The starting design was an 84-residue minibinder that laid its third helix across the target, a CENP-V/GFA domain-containing protein from Alphaproteobacteria, with support from its second helix and the loop between them. All structures and outcomes here were predicted computationally, and none has been tested in the lab.

Target: MRRARPRASLRAMSKMPQLGLIATCDCGAVTLHASGRAISMFQCACLNCQKVSGGGHSSVVLLPAEAVRVTGATKSVVRPADSGAKFTRHFCPECGTTLFAQSSRAPAFRIVPAGLFAGQNEWFAPNQLIFARSHQDWDRLAENLPRHQAYRPEASS

Starting binder: GKARILEILQEAQNLVDDFKKNGTNEDDAEAAEERMAEYHPQFDAEMDEAFGKEVTEDQGMDFFLALKYIDWQLVKAVEKVLAQ

Structure prediction before any mutation:
């Protein structure tokens, strides 16, 4: 009998919510369909996330690419990372709402702001704040949210 | 440091690739999951040490996503084996 099962990330992925949601950008011109199981839900306080979200952190649901379909015209911006990877953010050119982002490091993923699902995002339950070293005191987060100075500690849920 | 982070990512990817090729049953899946779980604390420790020195926030996010992608690949591979 095996007793040393993976405790955190692999089994946690299998317990993530199954989504069946439709959301639009603020003006309604672009629609995102999310149909699948979330891979991860987290918050990030890195400086880029602060600038892009306009607050002290981003709130992200990570989805498989096949779970995300977008209709309507988007525009994108590409930001090269120091590692040589590319981070691409897709947004509505009419109202600026971000639909999703992707990284060349993980091409099968779509990085979707939880706020895109405003009014229907009660399922959003982030289990960590990454890059907490950059987090600002004026930005209040849940007291029981595990905080990771650069990344996350093990054994959080 | 940064070099060790990259080694961990490569070793984790090698583990997943080996399981995809050679894994056939629940015991193989459990062994692979146990091995993968051992990389997470090593990765976290190296990231915490390197951040603000060798690793910028951009690089850190890329490495975080890379490990999530490797984890996800293993999840999918295990699901395939256990569905047989």
């Amino acid at each position: 009998m095996r007793r040393a099962r993976p405790r955190a990330s692999l089994r946690a992925m299998s317990k993530m919510p199954q989504l069946g949601l439709i959301a639009t950008c603020d003006c309604g011109a672009v629609t995102l369909h999310a149909s699948g199981r979330a891979i991860s839900m987290f918050q990030c306080a890195c400086l880029n996330c602060q600038k892009v979200s306009g607050g002290g952190h981003s709130s992200v649901v990570l989805l498989p690419a096949e779970a995300v379909r977008v209709t309507g015209a988007t525009k994108s911006v590409v930001r090269p990372a120091d590692s040589g990877a590319k981070f691409t953010r897709h947004f509505c050119p009419e109202c600026g709402t971000t639909l999703f982002a992707q990284s060349s490091r993980a091409p099968a993923f779509r990085i979707v702001p939880a706020g895109l699902f405003a009014g229907q995002n009660e399922w959003f339950a982030p289990n960590q704040l990454i890059f907490a070293r950059s987090h600002q005191d004026w930005d209040r987060l849940a007291e029981n949210l595990p905080r990771h100075q650069a990344y996350r500690p093990e054994a959080s849920s | 440091g940064k070099a060790r982070i990259l080694e961990i990512l490569q070793e984790a990817q090698n583990l997943v690739d080996d399981f995809k090729k050679n894994g056939t049953n629940e015991d193989d899946a459990e062994a692979a999951e146990e091995r993968m779980a051992e990389y997470h604390p090593q990765f976290d420790a190296e990231m915490d040490e390197a951040f603000g020195k060798e690793v910028t926030e951009d690089q850190g996010m890329d490495f975080f996503l890379a490990l999530k992608y490797i984890d996800w690949q293993l999840v999918k591979a295990v699901e395939k084996v256990l569905a047989q």

Helix 3 began with polar contacts, including a salt bridge from binder D58 to target R79. Further along, binder M61, F64, Y69 and W72 covered a hydrophobic surface that included target F42, F109, I130 and F131. Each mutant was compared with the reference, meaning the best design up to that point, and all changes were in the binder.

The first mutant combined D44->Y, G60->A and W72->Y, and it ranked about level with the start. Position 44 moved from target Y151 and R152 to A150, while the new alanine rested on target F131. The tyrosine at 72 kept target I39 and F109, traded A108 for P64 and hydrogen bonded to E66. Gains and losses may have cancelled, and the reference stayed as it was.

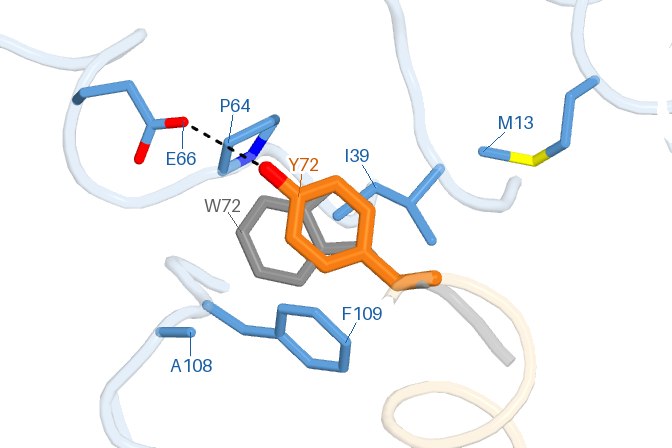
W72->Y near target I39, E66 and F109, with the old side chain gray, the new one orange and target residues blue. The close-ups each come from a single predicted structure, whose polar contacts are dashed; the text follows the consensus of the predictions, so the two can differ.

A37->S left predicted affinity essentially unchanged and was not kept. Neither side chain at this helix 2 position made lasting contact with the target, so the added hydroxyl probably had little to act on.

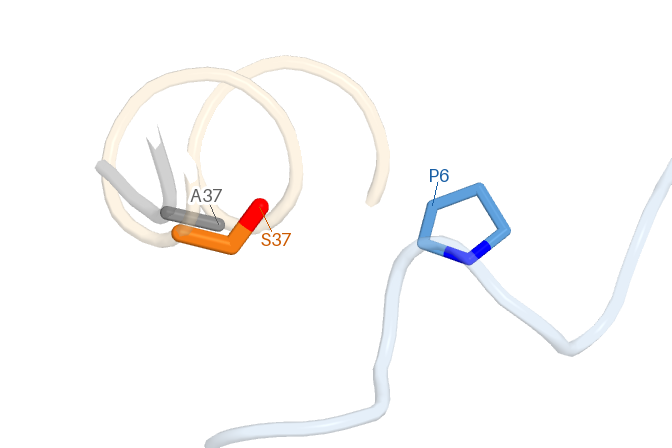
A37->S, shown with target P6.

With F63->Y, K68->I and D71->Q, the modelled interaction got stronger. Binder Y63 reached target S83, and Q71 lay against target L10 and M13 as the aspartate had. Where the lysine had touched only target F109, the isoleucine also met M13 and L62. Removing charges beside a hydrophobic patch is a plausible explanation, though no change was tested alone. All three went into the new reference.

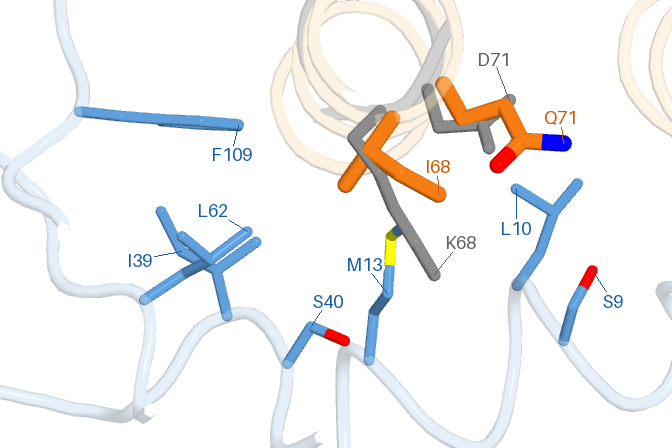
K68->I and D71->Q among target L10, M13, L62 and F109.

D62->N was predicted to destabilize the complex. The aspartate had formed a hydrogen bond with target S83 and a salt bridge with R105. Asparagine lost both and bonded to target S103 as the binder shifted. Since the two side chains are nearly the same size, the charge was probably what mattered.

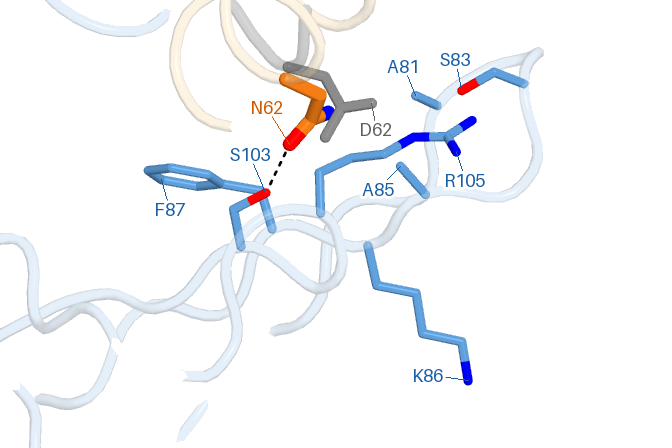
D62->N beside target S83, S103 and R105.

The mutant carrying D27->V, D48->H and F64->D ranked far lower, and it could not be placed reliably on the target. In the reference, binder D27 had no regular partner, D48 paired with target R152, and F64 sat on target F42 and I130. Burying a carboxylate against that nonpolar pair would likely be costly, but the effect could not be separated from the other changes.

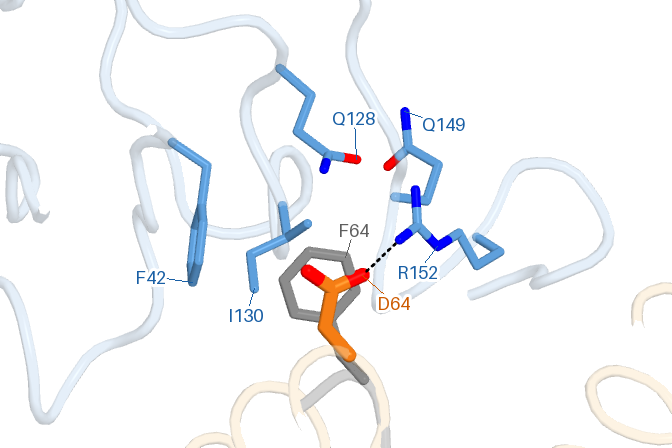
The site of F64->D, with target F42, Q128 and I130.

Predicted affinity decreased with E30->Y, D62->Y and W72->S. The tyrosine at 30 found target R7, but the one at 62 merely leaned on target R105, without the aspartate's polar bonds. Serine at 72 only grazed target M13 and I39, whereas tryptophan had covered I39, P64, A108 and F109. Either loss could have contributed.

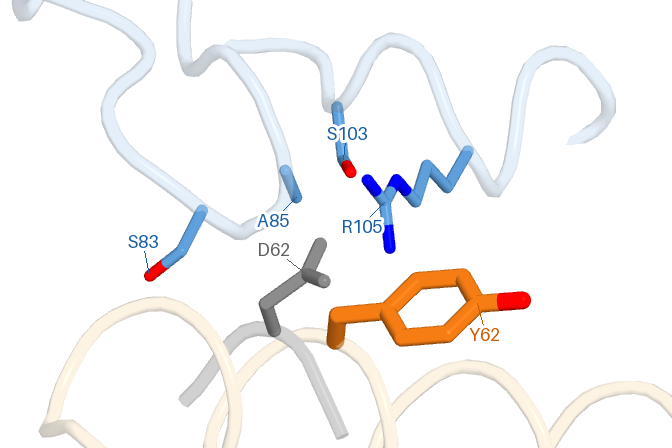
D62->Y near target S83, A85 and R105.

For E30->W, Y63->H and W72->K, the predicted effect was strongly negative. No dependable binding arrangement emerged, so there were no new contacts to read. Binder E30 had been marginal and Y63 had touched target S83. Putting lysine on the tryptophan's broad hydrophobic footprint was a reasonable suspect, although an unproven one.

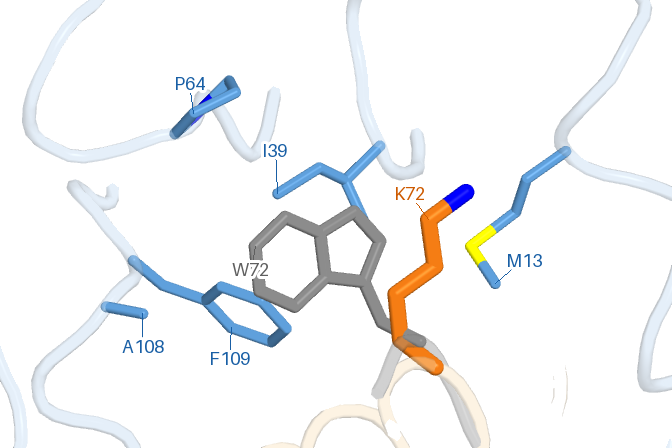
The site of W72->K, with target I39, P64, A108 and F109.

Y69->V ranked higher and became the reference. The tyrosine had stretched along target A106 through F109, and valine retained just A106 and F109. Elsewhere, binder T56 gained a hydrogen bond to target D82 and binder D58 met target A81, while binder D44 lost a salt bridge to target R152. The smaller side chain may have let the helix settle differently, but its own contacts did not explain the gain.

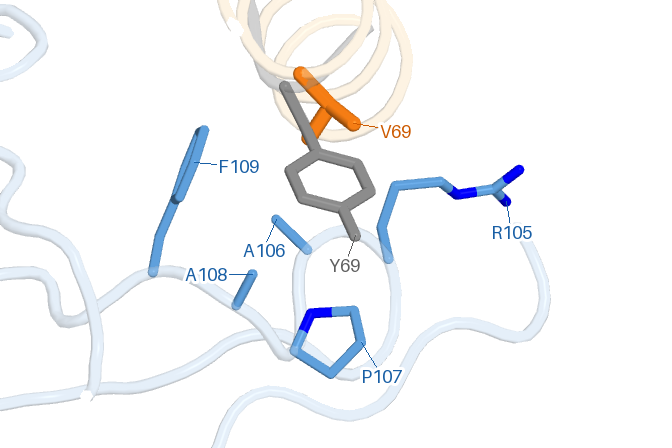
Y69->V against the target loop from R105 to F109.

The modelled interaction got weaker with D62->F. The ring touched a broad area, including target A81, A85 and F87, yet it gave up the hydrogen bond to S83 and the salt bridge to R105. Binder T56 also let go of target D82. Extra packing apparently could not replace well-matched polar partners.

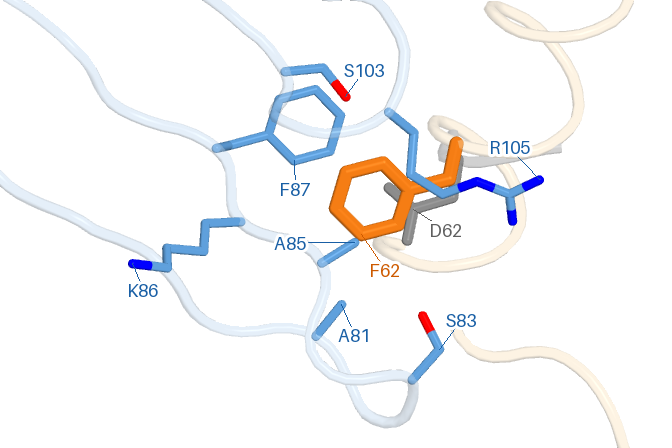
D62->F among target S83, A85, F87 and R105.

Together, E33->V, D44->F and Q71->M lowered predicted affinity. The original side chains had little or no contact in the reference. Afterwards the valine met target L10, the phenylalanine met target I130, and the methionine brushed target M13. These contacts offered no clear reason for the decline.

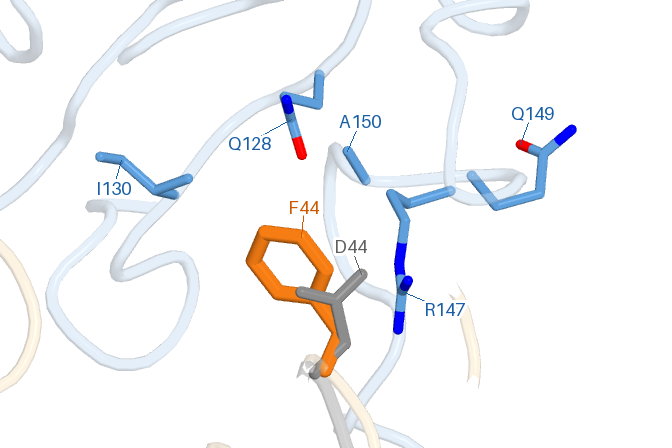
D44->F near target Q128, I130 and A150.

D58->R was predicted to destabilize the complex severely. Aspartate had formed a salt bridge with target R79, despite lying near the like-charged target D82. Arginine only skimmed that loop, and the hydrogen bond from binder T56 disappeared too. New contacts elsewhere, including binder K2 pairing with target D82, did not compensate, which suggested that R79 set the charge preference here.

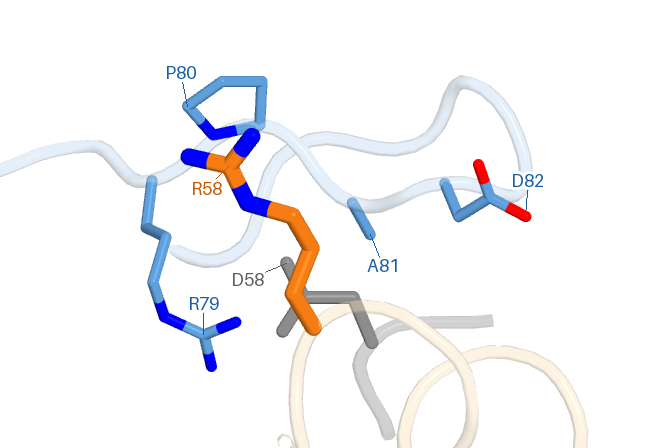
D58->R beside target R79, A81 and D82.

Predicted affinity increased with E33->A, F51->I and V69->Y. The alanine nestled against target S9 and M13, and nearby binder A29 and E30 gained contacts with target L10 and S9. The isoleucine kept the phenylalanine's partners, target F131 and R133, although a backbone hydrogen bond was lost. The restored tyrosine lay on target A108 and F109. A small residue at 33 may have let helix 2 approach more closely, but no mutant isolated that. All three changes were carried forward.

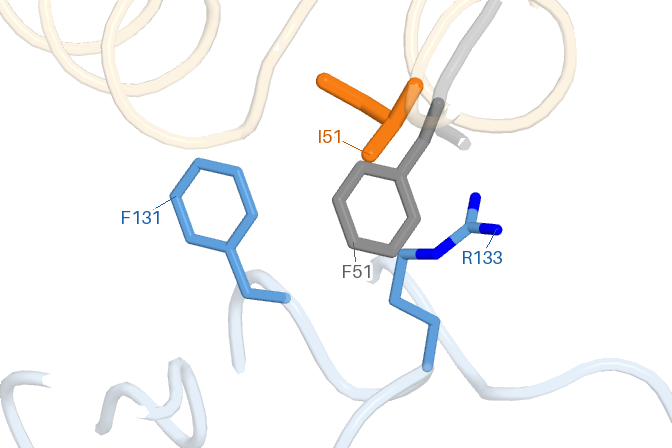
F51->I next to target F131 and R133.

I51->D ranked lower than this new reference. The aspartate formed a salt bridge with target R133, as did binder E57, but it lost the isoleucine's contact with target F131. Nonpolar cover for that ring seemed to be worth more than the added charge pairs.

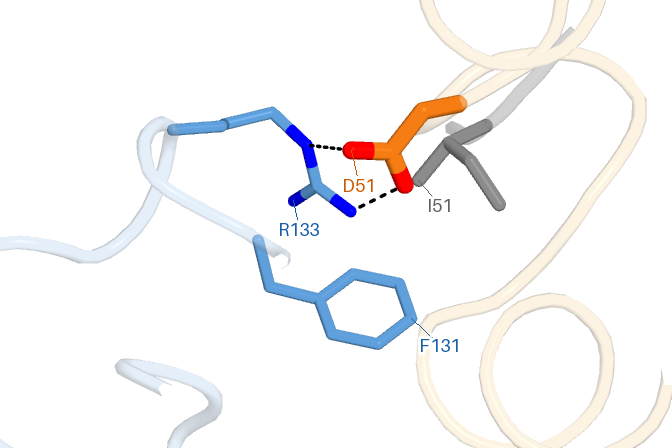
I51->D with target F131 and R133.

Q59->N made the modelled interaction much weaker. Both amides touched target S83, so the local contact did not explain the size of the drop. The binder shifted, however, and its A29 and E30 lost contacts with target L10 and S9. Shortening a side chain by one methylene may thus have disturbed a distant part of the interface.

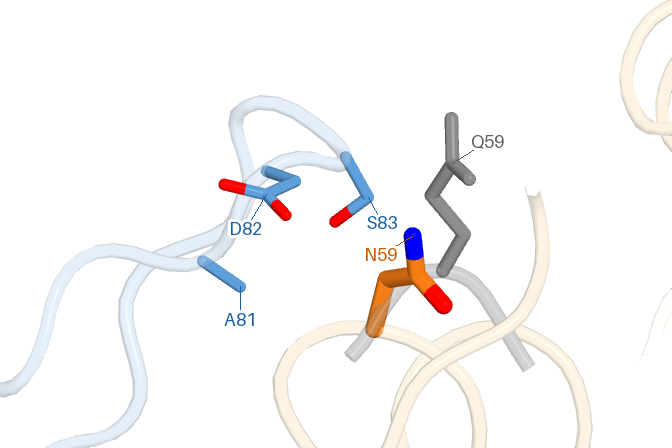
Q59->N near target A81, D82 and S83.

E30->I, T56->K and F64->M had a large negative predicted effect. The lysine formed a salt bridge with target D82, and the methionine kept the phenylalanine's partners. The glutamate, though, had hydrogen bonded to target S9 and the backbone of S9 and L10, which an isoleucine side chain cannot do. The binder moved and its A29 and A33 also lost their contacts, so a loosened helix 2 was a plausible cause.

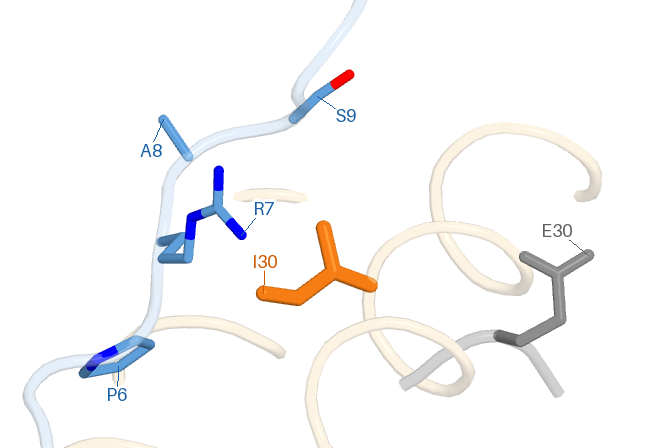
E30->I near target P6 through S9, with the old binder laid onto the new pose.

With A33->V, D44->F and W72->Y, predicted affinity fell sharply. Position 33 left target S9 and M13 for P6, the phenylalanine met target Y151 and P153, and the tyrosine lost target P64 and A108 while gaining M13. Again the binder shifted, pulling its E30 off target S9. Tyrosine at 72 had been tolerated in an earlier combination, while V33 and F44 had already appeared together in a lower-ranked mutant, so suspicion leaned toward that pair without singling out either.

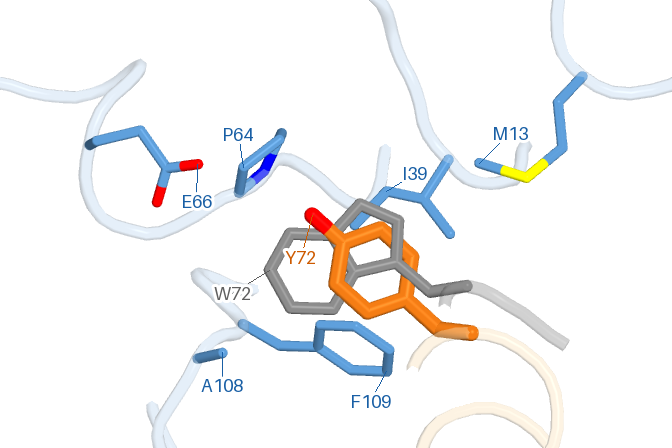
W72->Y among target M13, I39, P64 and F109.

The best design overall was therefore the reference made by E33->A, F51->I and V69->Y. It ranked far higher than the start and had a confidently predicted interface. With position 69 back at tyrosine, its net changes were E33->A, F51->I, F63->Y, K68->I and D71->Q.

Final binder: GKARILEILQEAQNLVDDFKKNGTNEDDAEAAAERMAEYHPQFDAEMDEAIGKEVTEDQGMDYFLALIYIQWQLVKAVEKVLAQ

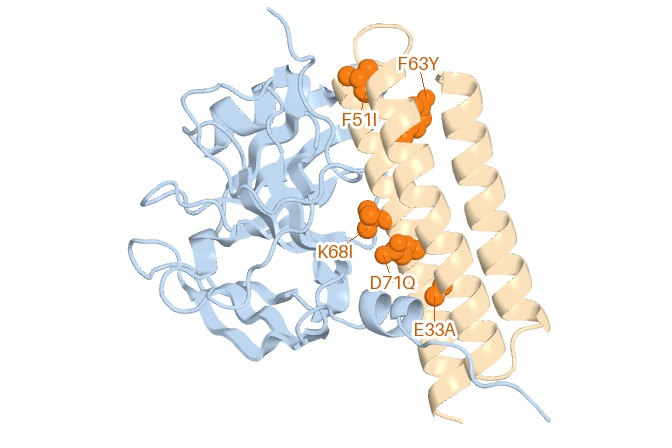
The final complex, with the target pale blue, the binder pale orange and side chains that differ from the start as orange spheres.

Against this target, the predictions favored a binder whose third helix was acidic at the beginning and hydrophobic further along. The clearest evidence was for binder D58 facing target R79 and binder D62 facing target S83 and R105, with glutamine preferred over asparagine at 59. Binder M61, F64, L65, I68 and W72 covered the nonpolar surface around target I39, F42, F109 and I130. Position 69 accommodated tyrosine or valine, with valine ahead in the direct comparison.

Outside that helix, the predictions favored a hydrophobic residue at binder 51 against target F131 and, on evidence from combined changes, a small residue at 33 with glutamate at 30 to hold target S9 through M13. They disfavored removing the negative charge at 58 or 62, placing one at 51 and, less certainly, putting charged or small polar side chains at 64 or 72.